Mutations in a minibinder against phosphocarrier protein HPr

The binder covers a largely helical surface of the bacterial phosphocarrier protein HPr, where alanine, isoleucine and phenylalanine side chains form a nonpolar patch bordered by polar and basic residues. The starting design, a 66-residue minibinder, meets this surface with its first and third helices. All structures here are models, and whether binding rises or falls is a computational prediction that no experiment has checked.

Target sequence: MVETTVTVRHEVGLHARPAAIFVKTAQGFDSSITLTNLTRGSDPVDAKSIIAVFKIAIAKDHEVRIQADGPDEEAALQSLKGLIESNFGE

Starting binder sequence: SLSSSSAARIFEIVLRIMMKNGKLLTKDEFKEAARKQMSPEQADDVMDAYDLLRKELEELLEKEKQ

Predicted starting complex, target first:
């Protein structure tokens, strides 16, 4: 299991197009992946569920935790962290 | 401009409608609902999540028929 903390800088947070890109990317990995909104203090949710990700209401400047556990856990973590750091390819 | 919390609010309204009525909104219906709650630019951004949301809601509604 691997984890990291990263801050979401996108104007709409992790909603709309950024959320769709993030969730689709997470769905491409075999590992179990969870996302936690540390700023709001949410419970961890399944990063592969768009409904779950919306429910933790990640806004601009929120700090989030990504956890990945599985055969491709390091690739998953680096891909999702990189997606947030690159502002979702924008 | 409105914050990401406006996008989350339209999601909750739509989810409530779909779950209570057992009816999935079409893409156009979802867009019209979003435009009543936020700016056209923000509504267009929310539309990028529509396909994932619809797929997940279809799965939930199919499970509820069981």
């Amino acid at each position: 299991m691997v984890e990291t903390t990263v801050t979401v800088r996108h104007e709409v947070g992790l909603h709309a197009r950024p959320a769709a890109i993030f969730v689709k990317t997470a769905q491409g990995f075999d590992s179990s992946i969870t996302l936690t909104n540390l700023t709001r203090g949410s419970d961890p949710v399944d990063a592969k569920s768009i409904i779950a990700v919306f429910k933790i209401a990640i806004a601009k400047d929120h700090e989030v935790r990504i956890q990945a556990d599985g055969p491709d856990e390091e690739a998953a973590l680096q891909s999702l962290k990189g997606l947030i750091e690159s502002n979702f390819g924008e | 401009s409105l914050s990401s919390s406006s996008a989350a609010r339209i999601f909750e309204i739509v989810l409530r409608i779909m779950m209570k009525n057992g009816k999935l909104l079409t893409k156009d219906e979802f867009k019209e609902a979003a435009r009543k709650q936020m700016s056209p630019e923000q509504a267009d951004d929310v539309m990028d999540a529509y396909d994932l949301l619809r797929k997940e809601l279809e799965e939930l509604l199919e499970k509820e028929k069981q």

Each variant is made from, and compared with, the best design so far, called the incumbent. The first has valine in place of Glu56, a residue on binder helix 3 that lies against target Ser49 and Ile51 and hydrogen-bonds to Ser49 and the Ile50 backbone. The mutation is predicted to be harmful. No reliable bound arrangement emerges, plausibly because a valine side chain cannot accept hydrogen bonds.

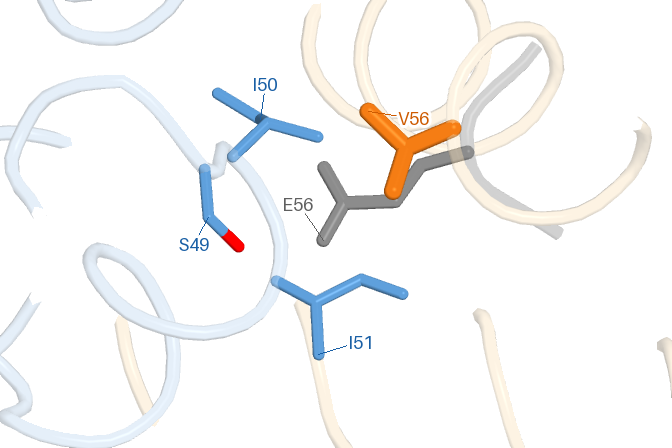
Valine (orange) in place of Glu56 (gray), overlaid on the earlier design's pose, with target Ser49, Ile50 and Ile51 in blue. Dashes in these pictures mark polar contacts in a single prediction; the text follows the consensus of the predictions, so the two can differ.

Arginine in place of Glu56 changes the same binder side chain, the partner of target Ser49, Ile50 and Ile51. Predicted affinity decreases, and the binder's placement becomes uncertain. These target residues mark the start of a helix, where exposed backbone NH groups generally suit a negative charge better than a positive one.

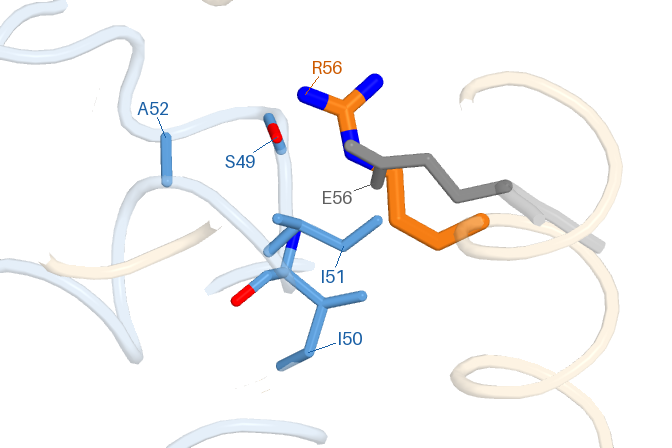
Arginine in place of Glu56, overlaid on the earlier pose beside target Ser49 to Ala52.

Another variant combines valine in place of Ala49, which touches target Ala16, with tyrosine in place of Glu56, the hydrogen-bond partner of target Ser49. Predicted binding is reduced. The complex cannot be modelled with confidence; losing the glutamate may be reason enough, so the effect of the valine remains unknown.

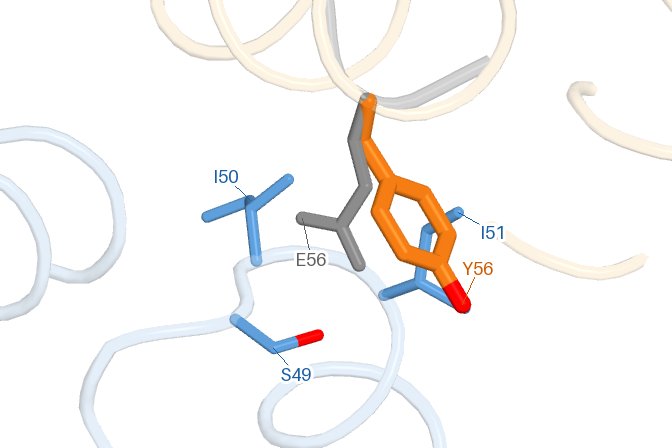
Tyrosine in place of Glu56, overlaid on the earlier pose beside target Ser49, Ile50 and Ile51.

Leucine in place of Ala49 enlarges a helix 3 residue whose only target contact is Ala16. Predicted affinity increases, and this variant becomes the incumbent. The leucine still touches Ala16 and also reaches target Ile50 and Phe54, while binder Asp45 gains a hydrogen bond to target His15. The longer side chain probably fills nonpolar space that alanine leaves empty.

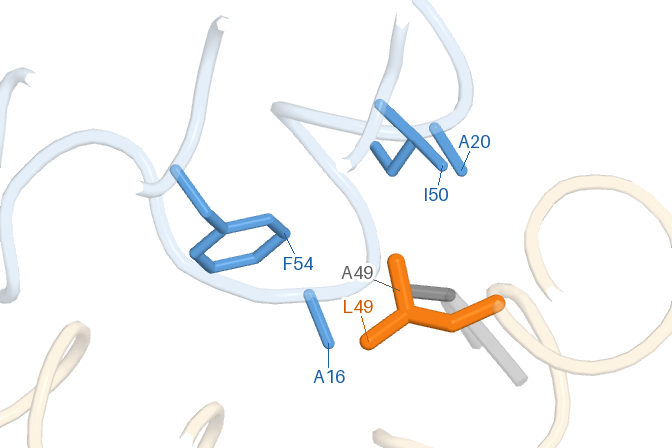
Leucine in place of Ala49, with target Ala16, Ala20, Ile50 and Phe54.

On binder helix 1, glutamate in place of Ala7 puts a charge at a position resting against target His15. This is predicted to be harmful. The glutamate also touches His15 but makes no hydrogen bond, and the one from binder Asp45 to that histidine disappears. The cost may come from that loss or from partly burying an unpaired charge.

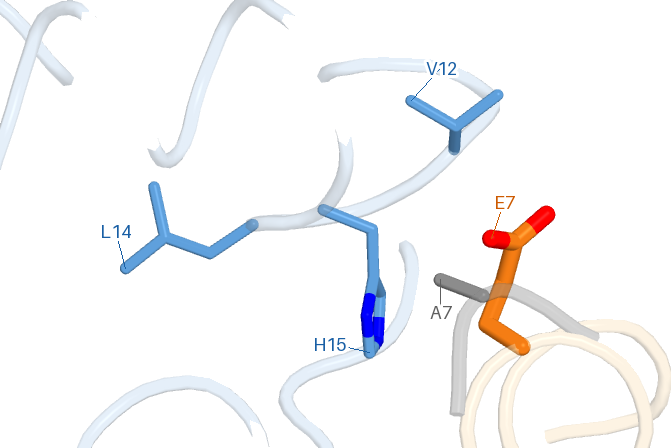
Glutamate in place of Ala7, with target Val12, Leu14 and His15.

Aspartate in place of Glu56 shortens a side chain that, in the incumbent, hydrogen-bonds to target Ser49 and the backbone of both Ile50 and Ile51. Predicted binding is reduced. Aspartate makes the same bonds, and binder Leu15 now touches target Ile51, but binder Asp45 loses its bond to target His15. One possibility is that the shorter reach forces the binder to shift.

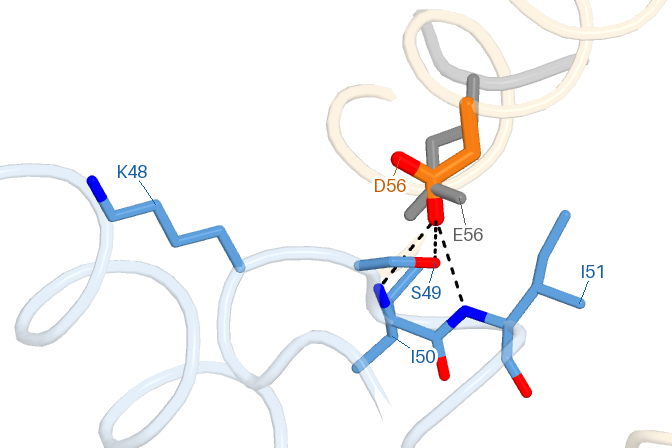
Aspartate in place of Glu56, with target Lys48 to Ile51.

The next variant has isoleucine in place of Ala7, which contacts target His15, and valine in place of Asp48, which contacts target Arg17. The pair is predicted to be helpful, and both join Leu49 in the incumbent. Binder Ile7 now lies against target Ala57 and Ala59, and binder Val48 against target Ala16. The binder's N-terminus also engages: Ser1 touches target Glu11 and Lys60, and Leu2 forms a backbone-to-backbone hydrogen bond with Glu11. These gains apparently outweigh the lost contacts of binder Asp45 with target His15 and binder Leu53 with target Ile51, though neither mutation can be credited alone.

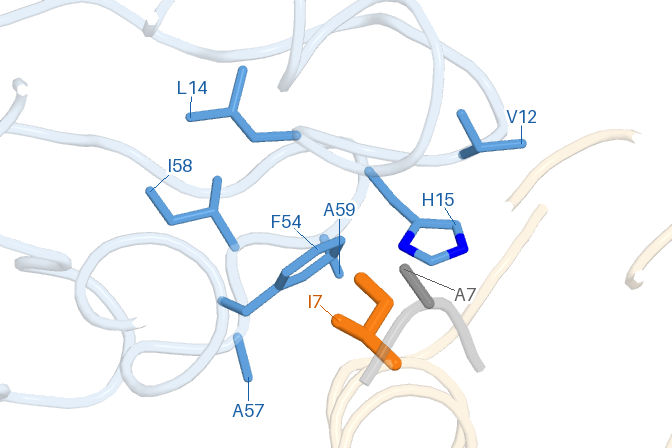
Isoleucine in place of Ala7, with target residues including His15, Phe54, Ala57 and Ala59.

Aspartate in place of Glu56 is then tried in this new background, where the glutamate bonds to target Ser49 and the Ile50 backbone and touches Ile51. Predicted affinity decreases. Aspartate retains those contacts and even adds a bond to the Ile51 backbone, but binder Ile7 parts from target Ala57. As before, a shorter side chain may satisfy this site at the expense of the fit elsewhere.

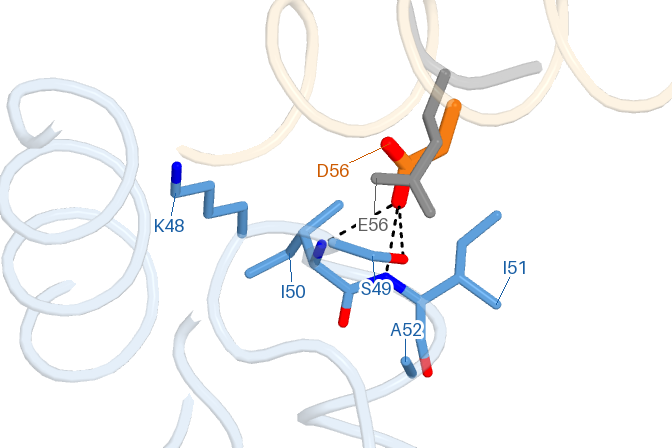
Aspartate in place of Glu56, with target Lys48 to Ala52.

Proline in place of Ser4 alters the start of binder helix 1, where the serine touches target Arg40 and hydrogen-bonds to the backbone of target Ala57. The mutation is predicted to be harmful. Proline contacts target Arg40, Ala59 and His62, but has neither a hydroxyl nor a backbone NH. The new packing seems not to repay the lost hydrogen bond.

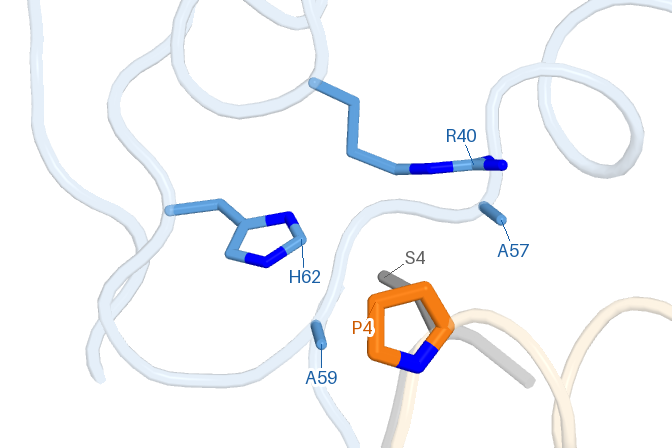
Proline in place of Ser4, with target Arg40, Ala57, Ala59 and His62.

In the binder's N-terminal loop, alanine in place of Leu2 trims a residue that rests on target Val12 and His15 and pairs its backbone with target Glu11. Predicted binding is reduced. Alanine only grazes the target and the backbone bond is gone, as are the contacts of binder Ile10 with target His15 and binder Phe11 with target Lys55. The leucine side chain probably holds the loop where its backbone can bond.

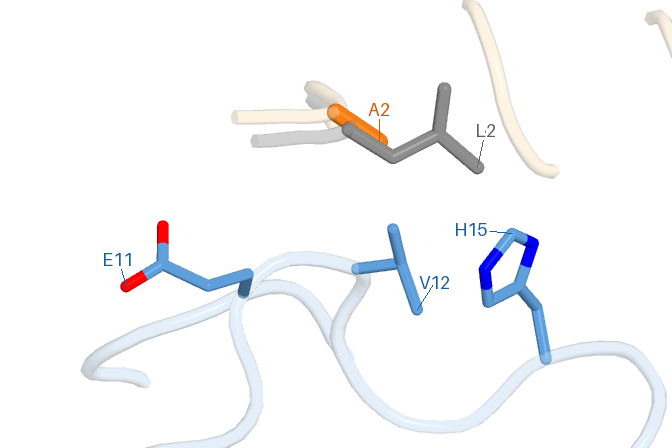
Alanine in place of Leu2, with target Glu11, Val12 and His15.

Tyrosine in place of Phe11 adds a hydroxyl to a helix 1 ring that sits against target Ile51, Phe54 and Lys55. Predicted affinity decreases. Tyrosine touches the same residues, so the contacts do not explain the result, although taking a hydroxyl out of water can be costly.

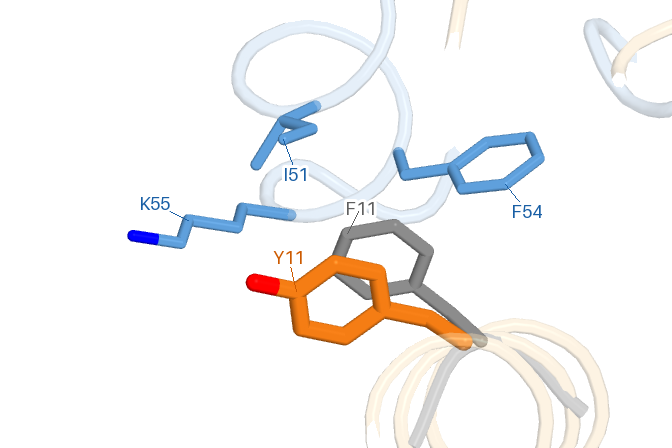
Tyrosine in place of Phe11, with target Ile51, Phe54 and Lys55.

A double variant has methionine in place of Leu2 and proline in place of Ser4. The leucine engages target Glu11, Val12 and His15, and the serine engages target Arg40 and Ala57. Together the mutations are predicted to be harmful. Methionine makes only glancing contact, proline touches target Arg40 and Ala59, and neither hydrogen-bonds to the target. Binder Leu15 gains contact with target Ile51, while binder Ile7 loses target Ala57. A looser N-terminus is the likely cause.

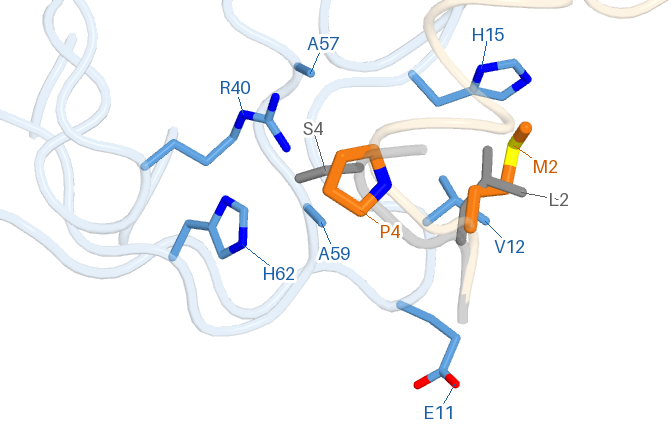
Methionine in place of Leu2 and proline in place of Ser4, with target residues including Glu11, Val12, Arg40 and Ala57.

Leucine in place of Glu56 offers a nonpolar side chain where the glutamate bonds to target Ser49 and the Ile50 backbone. Predicted affinity decreases sharply, and no dependable model of the complex results. Despite the neighboring target isoleucines, this spot appears to need a polar partner.

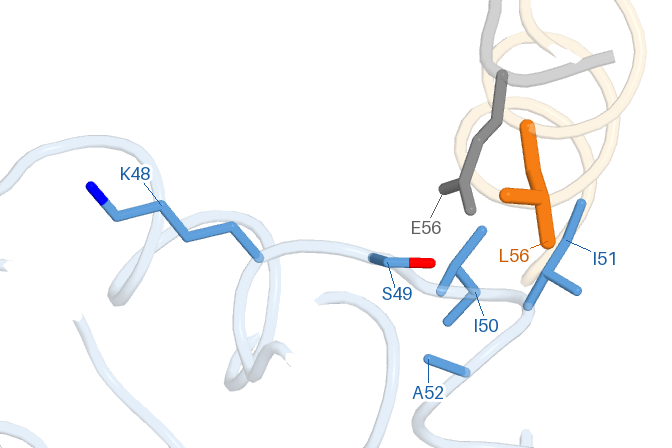
Leucine in place of Glu56, overlaid on the earlier pose beside target Lys48 to Ala52.

With proline in place of Glu56, a ring replaces the side chain that reaches target Ser49, Ile50 and Ile51. This is predicted to be very harmful. The binding mode is uncertain; besides removing the carboxylate, proline may distort binder helix 3.

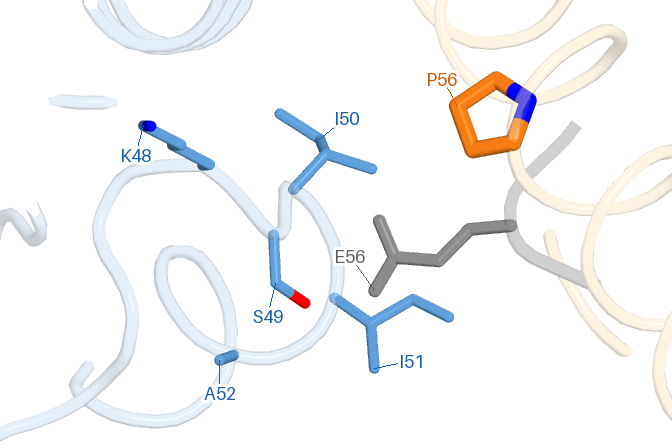
Proline in place of Glu56, with target Lys48 to Ala52.

Glutamine in place of Glu56 presents a neutral amide of similar size to the same target Ser49 and Ile50 groups. Predicted binding is greatly reduced, and the binder again finds no convincing position. Because glutamine has both the length and the capacity to hydrogen-bond, the result suggests that the negative charge itself matters.

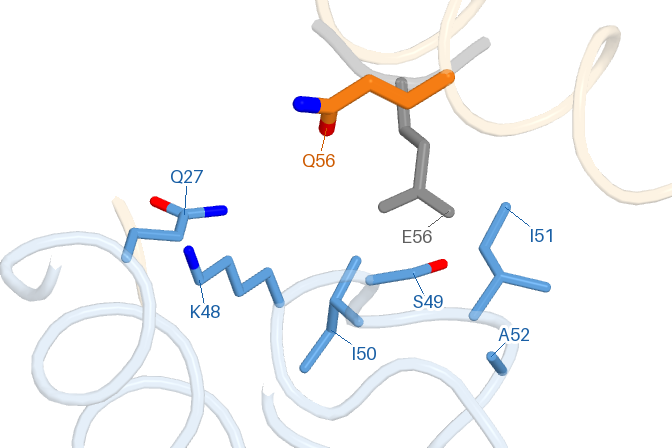
Glutamine in place of Glu56, with target Gln27 and Lys48 to Ala52.

Methionine in place of Leu53 changes a helix 3 residue that touches only target Ile50 in the incumbent. Predicted affinity increases greatly, and the mutation is carried forward. Methionine spans target Ile50, Ile51 and Phe54. Binder Val14, Asp45 and Glu56 gain packing against target Phe54, Ala16 and Ile50, respectively, while binder Ile10 leaves target His15. The flexible, unbranched chain probably follows the nonpolar patch more closely than leucine can.

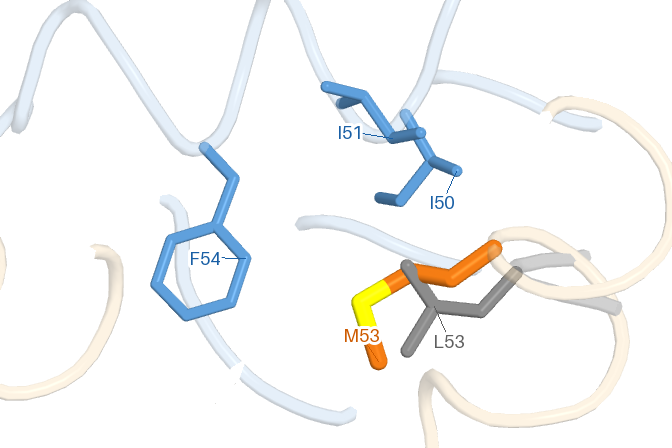
Methionine in place of Leu53, with target Ile50, Ile51 and Phe54.

This incumbent next receives proline in place of Ser4 and aspartate in place of Glu56. Here the serine hydrogen-bonds to target Arg40 and the Ala57 backbone, and the glutamate to target Ser49 and the Ile50 and Ile51 backbone. The combination is predicted to be strongly harmful. Its contacts cannot be assigned reliably, but each mutation was unfavorable alone in earlier backgrounds, and together they may weaken two separate polar anchors.

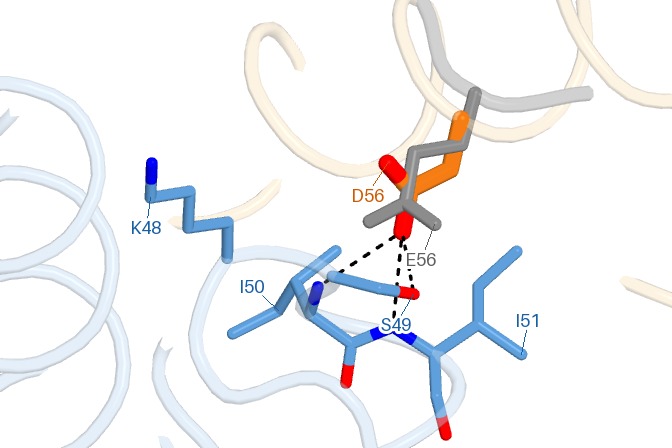
Aspartate in place of Glu56, with target Lys48, Ser49, Ile50 and Ile51.

Threonine in place of Ser3, a loop residue that just brushes target Ala59, is paired with aspartate in place of Glu56, the partner of target Ser49, Ile50 and Ile51. Predicted binding is much reduced. Threonine stays equally peripheral and aspartate keeps the hydrogen bonds, though it no longer packs against Ile50. Binder Ser4 loses its bond to target Arg40, and binder Val14 and Met53 both lose target Phe54. This resembles the distant losses in the single aspartate variants, but a contribution from threonine cannot be excluded.

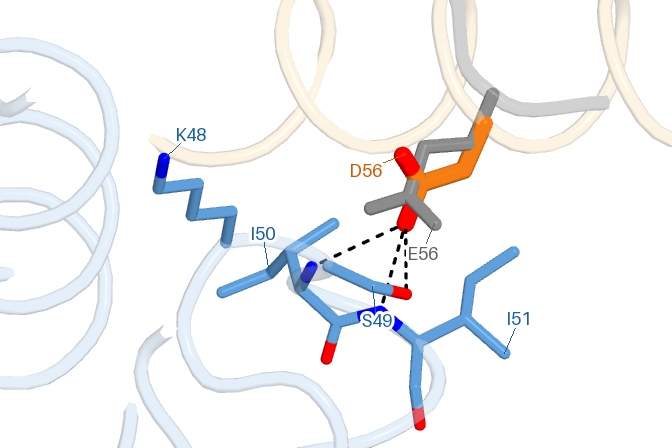
Aspartate in place of Glu56, beside target Lys48 to Ile51.

The best design overall has isoleucine in place of Ala7, valine in place of Asp48, leucine in place of Ala49 and methionine in place of Leu53. Its predicted binding is greatly improved over the start, and its interface is modelled with confidence.

Final binder sequence: SLSSSSIARIFEIVLRIMMKNGKLLTKDEFKEAARKQMSPEQADDVMVLYDLMRKELEELLEKEKQ

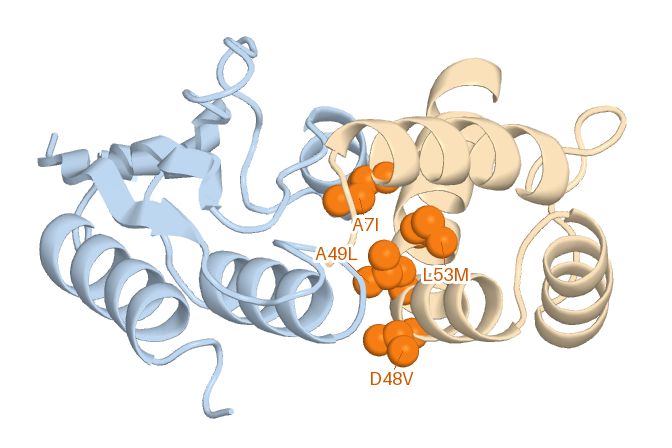
The final complex, with the target in pale blue, the binder in pale orange and side chains that differ from the start as orange spheres.

The predictions favor a binder that covers target Ile50, Ile51 and Phe54 with sizeable nonpolar side chains. Binder Leu49 and Met53 have the clearest individual support, and Ile10, Phe11, Val14, Leu52 and Leu57 complete the packing. Nonpolar Ile7 and Val48 are favored as a pair, extending the binder's coverage toward target Ala59 and Ala16.

The main polar requirement appears to be glutamate at binder position 56, with the charge and reach to meet target Ser49 and the helix backbone that follows it. Every replacement tried there lowers predicted affinity, including aspartate and glutamine. At the binder's N-terminus, the models favor Leu2 against target Val12 and His15, with its backbone bonded to Glu11, and Ser4 bonded to target Arg40 and Ala57. They argue against alanine at binder position 2, proline at 4, glutamate at 7 and tyrosine at 11.